The surface that this antibody Fv covers on the bacterial addiction module antidote protein HigA has three parts: a basic loop near the N-terminus, a helical stretch that mixes glutamates with nonpolar side chains, and a hydrophobic patch contributed by residues later in the chain.

Target sequence: MKMKTRTRKPTSVGEMLNEEFLIPLKLTQKVFADHLGVDVKTINRLINGRTSVTATLALKIASALGTTPEFWMNLQIATDLWELQNTKIKLPGQISA

Starting Fv: VH: EVQLVESGGGLVQPGGSLRLSCAASGYTIDDSTMNWVRQAPGKGLEWVGMILVEYDYSRYNQKFKDRFTISVDKSKNTLYLQMNSLRAEDTAVYYCARTSPERFKYYFAYWGQGTLVTVSS VL: DIQMTQSPSSLSASVGDRVTITCRASKTVSNNLAWYQQKPGKAPKLLIYSTSSLQSGVPSRFSGSGSGTDFTLTISSLQPEDFATYYCQQYYPSPLTFGQGTKVEIK

Structure prediction before any mutation:
Amino acid sequence: MKMKTRTRKPTSVGEMLNEEFLIPLKLTQKVFADHLGVDVKTINRLINGRTSVTATLALKIASALGTTPEFWMNLQIATDLWELQNTKIKLPGQISA
Amino acid sequence: EVQLVESGGGLVQPGGSLRLSCAASGYTIDDSTMNWVRQAPGKGLEWVGMILVEYDYSRYNQKFKDRFTISVDKSKNTLYLQMNSLRAEDTAVYYCARTSPERFKYYFAYWGQGTLVTVSS
Amino acid sequence: DIQMTQSPSSLSASVGDRVTITCRASKTVSNNLAWYQQKPGKAPKLLIYSTSSLQSGVPSRFSGSGSGTDFTLTISSLQPEDFATYYCQQYYPSPLTFGQGTKVEIK
């Protein structure tokens, strides 16, 4: 089974959260953070790409915005794997069956 | 060449349901943002909603969110609009449309020719 | 929701005339504004995106200008094939909204 090859960097959790949810809903980072019960710096770091989304934070975001938590975690997975595709990381060979 | 072909329109009574289809060809919808836009006879254009197919995430014009559902069958390269609890004011030509590939730039370069839905007693 | 208001609702013009259609947004949309042409029985056709960018295959007599809340579509010399209804659309943020349309008719 092969993963779909992307031709461009996938949309990050931060980009998706800010551009498709906070801006259209007219929510500031502070109002959103208060609703989730988290520090506004946590939301700011996530939006600016300084931190990855955690499973706990994905659950809170999903509940607040009416998505699945997998939606947010899958964005993070896609971004992380895409970044590694563009590095010189050495990968081990497949173990023979 | 990119083509979008809607089908499934027709006459339905108030309170009824109907599912519209939009068959895409010339590209794979997997990476695209797909939309439904409607136009009542003699009236202007009204956005119904979109689906970010890659992320399986839908957004709706609020007036439709409880009655209309957008979905995709990737294996058939086909977009759907499920319409429930139809009313006379839902009578319109329904277009499917593909947005720009630019992120967050939701203008429509590709349109189908539309399918007519008539809601009447 | 951002309301898009077009002026005029209709106009009559002759071939060769310069035609100007305006579109006003109730709140700023930055430059996220598109223009479409629609002929009877046909789907809309994209003319302009990003306020002033001409879509591929669209004649250079079409141009767009404006910013923020006030936008203009100009046809520098009207041709017989330009008699149609024109719509503006803001495309960010959601929900996406269209102007009510401007019908351009033969004088």

All structures and changes in binding described here come from computational prediction, and none has been measured in the laboratory. Binder residues carry the prefix H: for the heavy chain or L: for the light chain, target residues have no prefix, and numbering runs sequentially along each chain. Each mutant is made from, and compared with, the best design so far, called the parent.

With H:Y57F in place, the binder is predicted to roughly match the parent. The tyrosine, in CDR-H2, rests against F21 and F71, and phenylalanine keeps both partners, which suggests that the hydroxyl adds little in this setting. Nearby, H:E54 gains a salt bridge to R8 while H:Y55 loses touch with F71. The swap is not kept.

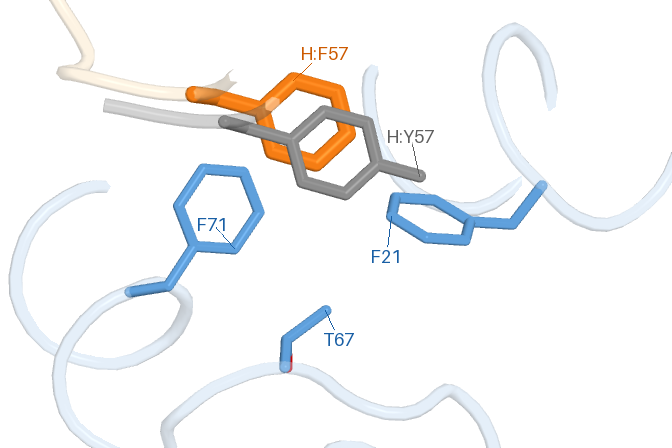
H:Y57F beside F21, T67 and F71, with the old side chain in gray, the new one in orange and target residues in blue. Each close-up shows one of several predicted models, with close polar atoms joined by dashes; a bond that most other predictions lack is treated as absent in the text.

The expectation is that H:F104L greatly weakens binding. In the parent, this CDR-H3 phenylalanine lies across E15, E19 and E20, whose side chains offer nonpolar stems beneath their charged tips. The mutant cannot be placed reliably on the target, so its contacts are unknown. Leucine is also hydrophobic, but may lack the flat face and reach needed to cover this helix.

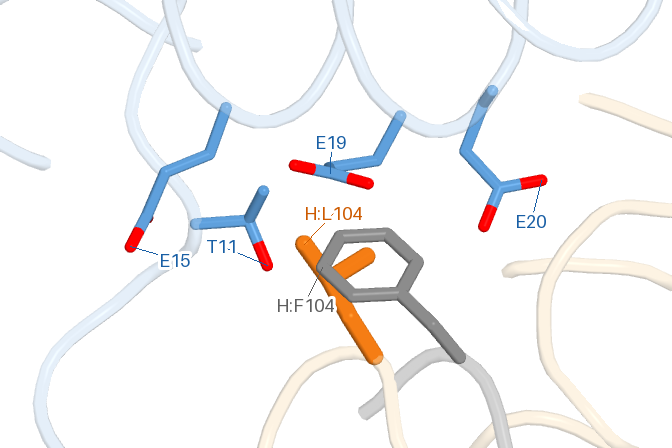
H:F104L with target residues T11, E15, E19 and E20.

As a variant of the parent, the mutant carrying H:Y55L and H:R103H is a far weaker binder in the prediction. H:Y55 in CDR-H2 hydrogen-bonds to T11 and nestles against M16, F71 and L75, while H:R103 in CDR-H3 hydrogen-bonds to T11 and the K9 backbone. Leucine has no hydroxyl and histidine is shorter than arginine, so either swap could be costly. No dependable complex emerges, and both are dropped.

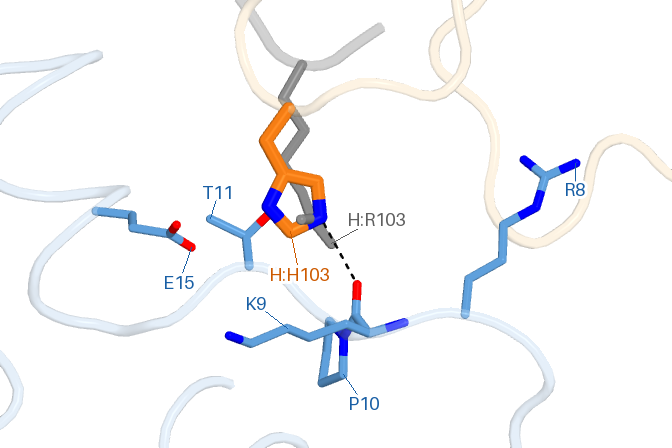
H:R103H with R8, K9, P10, T11 and E15 of the target.

With H:L52M and L:S30D in place, the binder is computed to outperform the parent. Leucine at H:52, in CDR-H2, meets only M16, whereas the longer, unbranched methionine reaches E20 as well. H:F104 also gains contact with M16, although H:Y106 no longer leans on E20. Position L:30, in CDR-L1, has no lasting target contact as either serine or aspartate. Both swaps pass into the new parent.

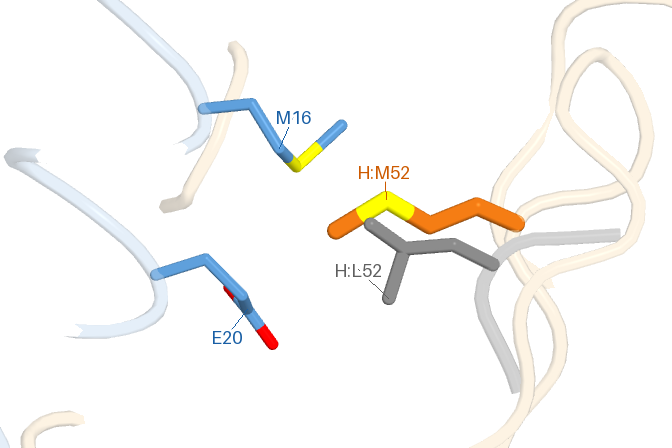
H:L52M next to M16 and E20.

The reversal H:M52L is expected to weaken binding. Leucine again touches M16 alone, H:F104 loses M16, and H:Y106 settles back against E20. Because L:D30 remains, this mutant isolates position H:52 and shows that the prediction favors methionine in its own right, plausibly because a flexible chain fits better between M16 and E20. Methionine stays.

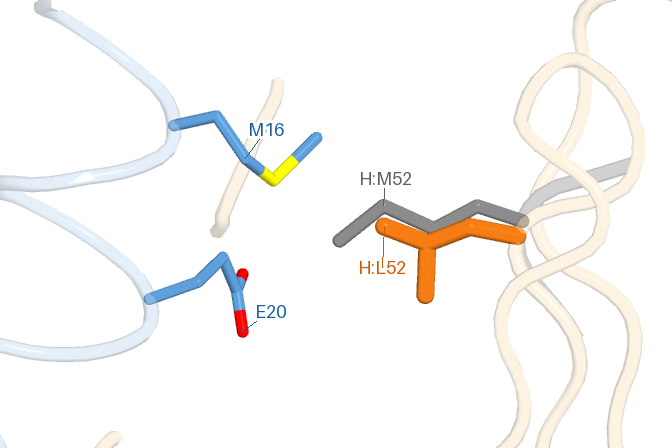
H:M52L next to M16 and E20.

The variant combining H:D31S and H:R103L is modelled as a much weaker binder than the parent. H:D31 in CDR-H1 only grazes T7 and R8, and serine makes no persistent contact. Arginine at H:103 runs along R8, P10 and T11, but leucine merely brushes T11 and E15 and cannot supply the hydrogen bonds to K9 and T11. H:M52 also loses E20. Removing the arginine seems the likelier cause, though the swaps are not separated.

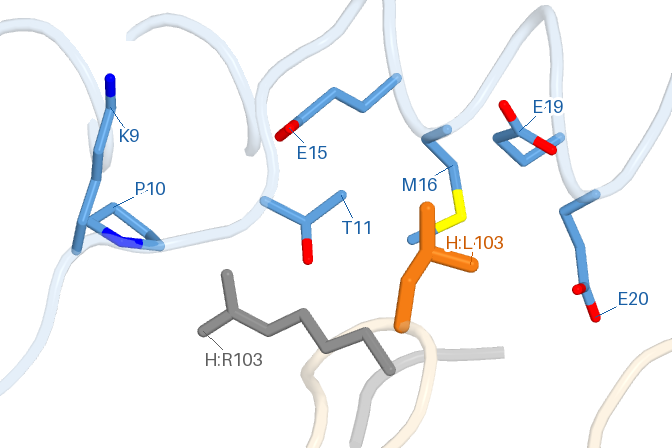
H:R103L amid target residues including K9, P10, T11 and E15.

With L:K27R in place, predicted binding is about level with the parent's. This CDR-L1 lysine lies at the rim of the site, just within reach of K26. Arginine presses more closely against K26 but brings two positive charges together, so added contact and repulsion may offset each other. The parent keeps its lysine.

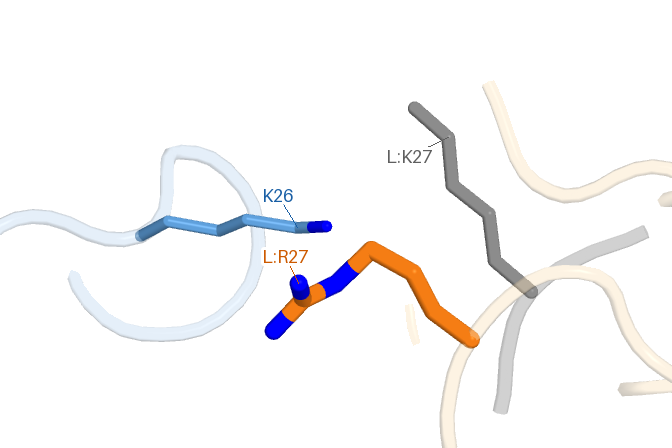
L:K27R beside K26 of the target.

The prediction is that L:Y92F leaves binding essentially unchanged. In the parent, this CDR-L3 tyrosine sits against I23, and phenylalanine does the same. A nonpolar contact of this kind has no evident need for a hydroxyl. The swap is not carried forward.

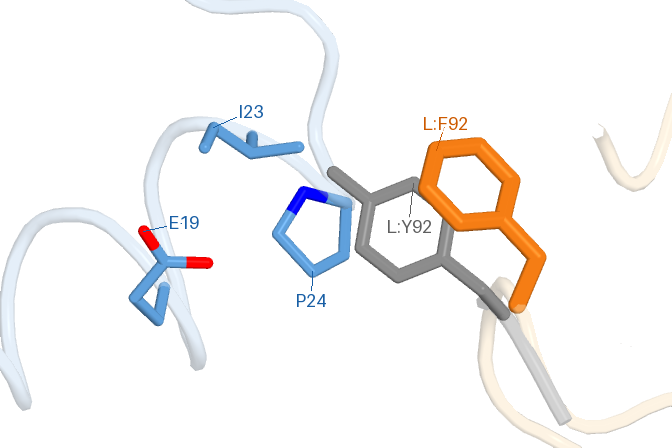
L:Y92F with E19, I23 and P24.

As a variant of the parent, the mutant with H:D31G and H:R103K is predicted to bind about equally well. Glycine at H:31 hydrogen-bonds to R8 through its backbone. Lysine at H:103 gives up the bond to T11 but bonds to the backbones of K9 and P10 and forms a salt bridge with E15. H:F104 gains contact with E15, and H:Y106 leans on E20. A long, cationic hydrogen-bond donor thus appears able to stand in for arginine, at least alongside the glycine. The parent is retained.

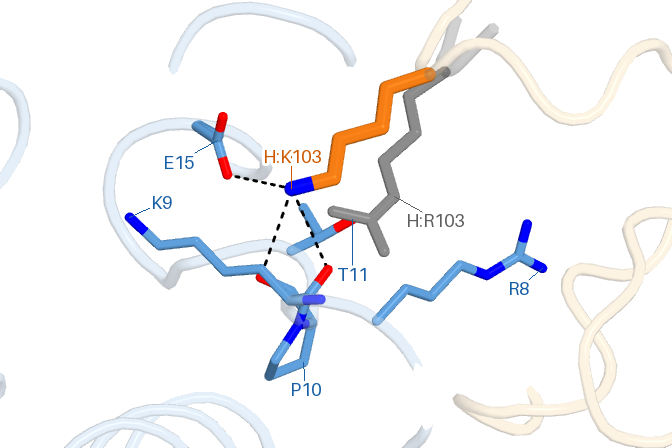
H:R103K with the R8 to T11 segment and E15.

With H:Y57S in place, the binder is predicted to underperform the parent. Tyrosine spans F21 and F71, while the small serine scarcely reaches F71, and H:F104 shifts from M16 toward E15. Since phenylalanine is tolerated at H:57 in the starting design, the ring rather than the hydroxyl seems to be what this aromatic patch rewards.

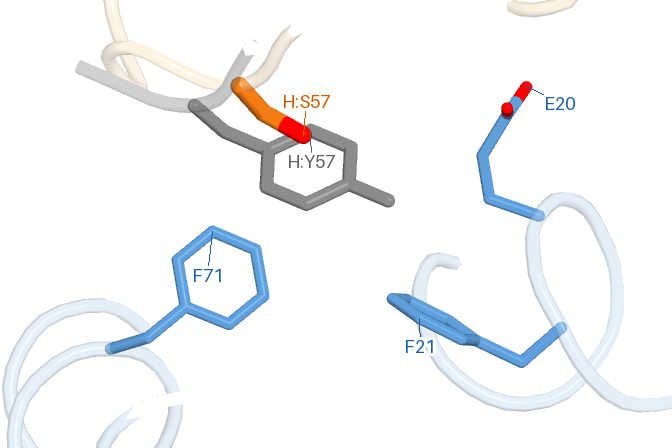
H:Y57S with E20, F21 and F71.

Together, H:F104I and L:Y92L are expected to weaken binding sharply. The parent's H:F104 covers T11, M16 and E19, and L:Y92 meets I23, but the mutant has no trustworthy bound arrangement to compare. The result echoes H:F104L and fits the idea that a branched aliphatic chain cannot replace that ring, although this pair does not isolate either swap.

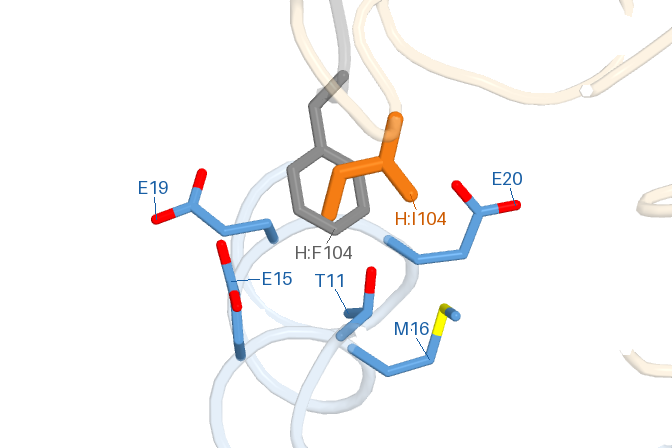
H:F104I with T11, E15, M16, E19 and E20.

The L:Y92D variant is computed to be about as effective a binder as the parent. Aspartate abandons the contact with I23 and only skims P24 and K26. That a small acid can replace an aromatic ring at so little apparent cost suggests that the I23 contact carries little of the interface. The parent is unchanged.

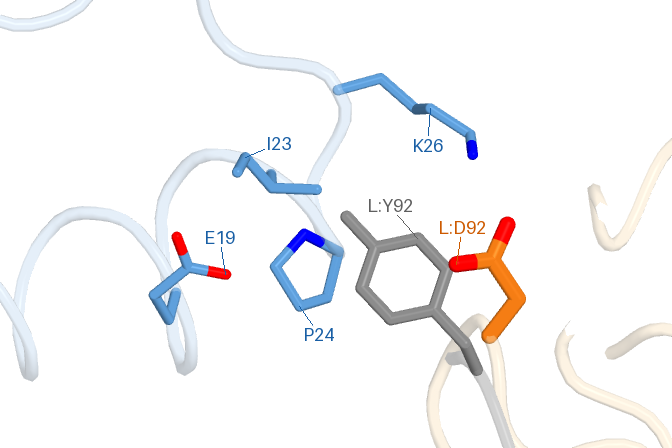
L:Y92D with E19, I23, P24 and K26.

With H:R103V and H:F104E in place, the binder falls far below the parent in the prediction, and its position on the target becomes uncertain. Valine cannot reproduce the arginine's hydrogen bonds to K9 and T11. Glutamate removes the ring that covers T11, M16 and E19, and would put negative charge beside an already acidic helix. Either change could account for the loss.

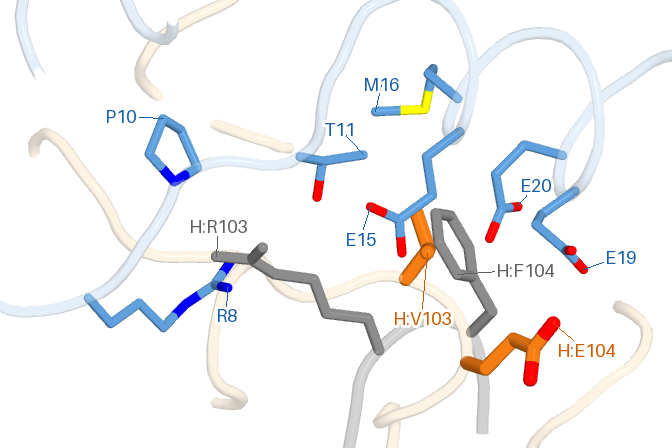
H:R103V and H:F104E with target residues including R8, T11, M16 and E19.

The expectation for H:E54Q combined with H:R103D is weaker binding. In CDR-H2, glutamine reduces the salt bridge with R6 to a hydrogen bond. Aspartate at H:103 turns a like-charge encounter with R8 into a salt bridge, but loses the bonds to K9 and T11 and sits near the negative E15, which H:F104 now touches. Complementing R8 apparently does not repay what the two swaps give up.

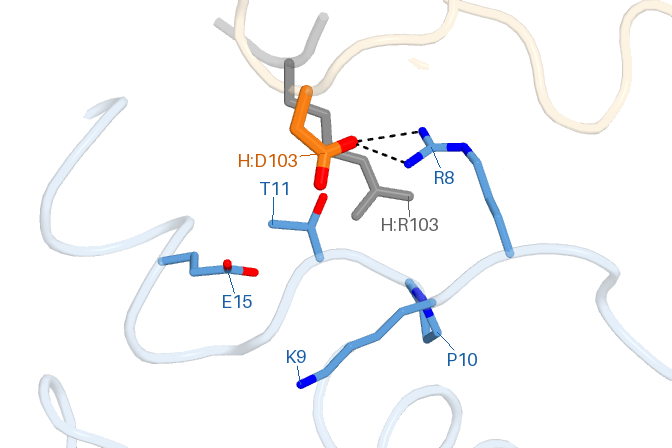
H:R103D with R8, K9, P10, T11 and E15.

As a variant of the parent, H:R59P is a weaker binder by prediction. This CDR-H2 arginine lies against E20, pairs with its carboxylate and hydrogen-bonds to its backbone. Proline keeps no regular contact with the target. Losing that hold on E20 is the simplest explanation, though proline may also strain the local backbone.

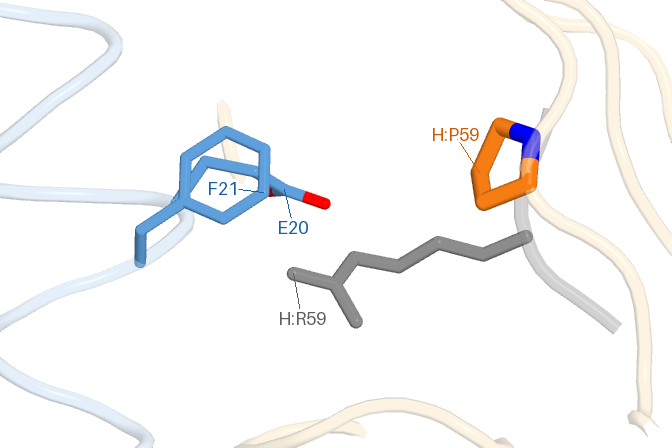
H:R59P beside E20 and F21.

With H:Y57R and H:R59Y in place, the binder is modelled to underperform the parent by a wide margin. The pair exchanges a ring and a positive charge, putting arginine where tyrosine meets F21 and F71, and tyrosine where arginine pairs with E20. No reliable complex is obtained, but the parent's contacts suggest that each chemistry is now offered to an unsuitable partner.

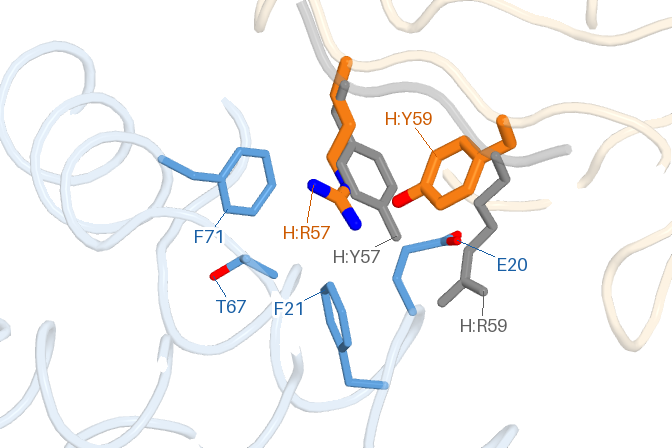
H:Y57R and H:R59Y with E20, F21, T67 and F71.

The prediction is that H:Y106R together with L:Y92L strengthens binding. In CDR-H3, the tyrosine's hydrogen bond to E20 becomes an arginine salt bridge, while leucine at L:92 rests on P24 instead of I23. H:D31 gains hydrogen bonds to T7 and R8, and H:Y57 to E20. Close packing is lost between H:M52 and E20, H:E54 and R6, and H:R103 and T11. The new charge pair is a plausible source of the gain, but neither swap is tested alone. Both enter the parent.

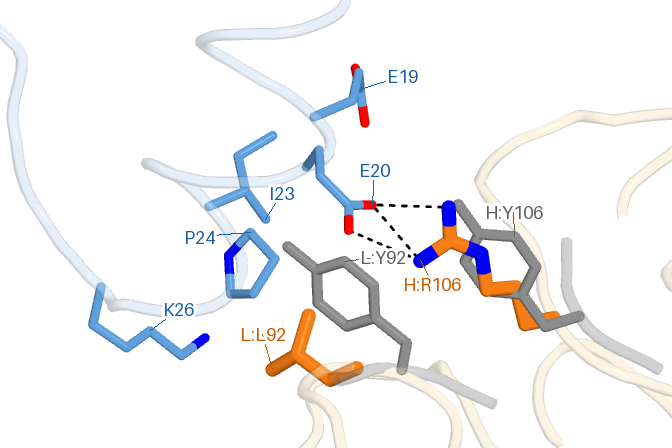
L:Y92L and H:Y106R with E19, E20, I23, P24 and K26.

As a variant of this parent, H:T99A is computed to be a stronger binder. Neither threonine nor alanine at this CDR-H3 position makes sustained contact with the target, so the contacts do not explain the gain. An effect on the shape of the loop is possible but unproven. The swap is kept.

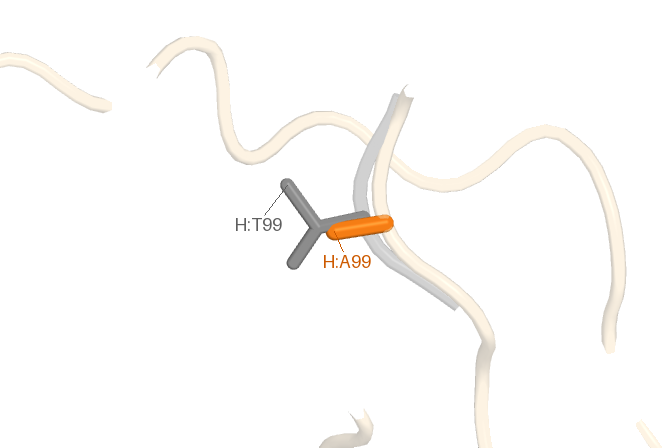
H:T99A, with no target residue near enough to be drawn.

The best design overall carries H:L52M, H:T99A, H:Y106R, L:S30D and L:Y92L. It is predicted to bind far better than the starting Fv, and its interface is modelled with confidence.

Final Fv: VH: EVQLVESGGGLVQPGGSLRLSCAASGYTIDDSTMNWVRQAPGKGLEWVGMIMVEYDYSRYNQKFKDRFTISVDKSKNTLYLQMNSLRAEDTAVYYCARASPERFKRYFAYWGQGTLVTVSS VL: DIQMTQSPSSLSASVGDRVTITCRASKTVDNNLAWYQQKPGKAPKLLIYSTSSLQSGVPSRFSGSGSGTDFTLTISSLQPEDFATYYCQQYLPSPLTFGQGTKVEIK

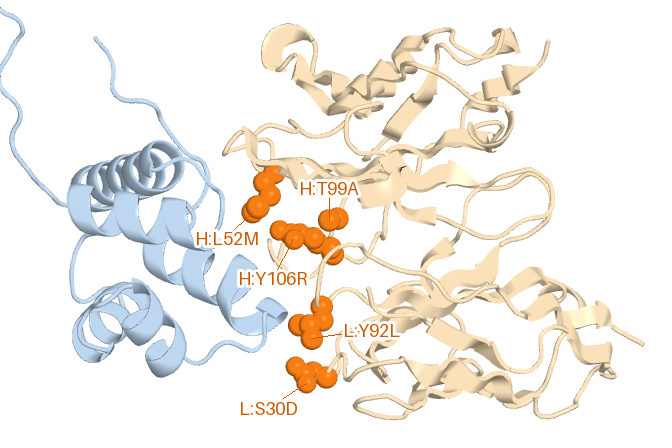
The whole final complex, with the target in pale blue, the binder in pale orange and side chains that differ from the start as orange spheres.

Against this face of HigA, the predictions favor an interface carried by CDR-H2 and CDR-H3. Its nonpolar center prefers phenylalanine at H:104 over T11, M16, E19 and E20, an aromatic ring at H:57 against F21 and F71, and methionine rather than leucine at H:52 beside M16. Tyrosine at H:55 links T11 to M16 and L75 and appears worth preserving, although it is changed only in a double mutant.

Around that center, the favored side chains match the local polar groups. Arginines at H:59 and H:106 both pair with E20, while acids at H:54 and H:31 face R6 and R8, the one at H:31 seemingly replaceable. Position H:103 suits a long, positive donor, arginine or lysine, that reaches the backbone of the target's loop. The light-chain positions L:27 and L:92 appear permissive, and alanine is preferred to threonine at H:99 for reasons the contacts do not reveal.

The predictions argue against replacing the H:104 ring with an aliphatic or acidic side chain, shrinking H:57 to serine, putting proline at H:59, or exchanging the residues at H:57 and H:59. Histidine, leucine, valine and aspartate at H:103 are also best avoided, with the caution that each is seen only alongside a second swap.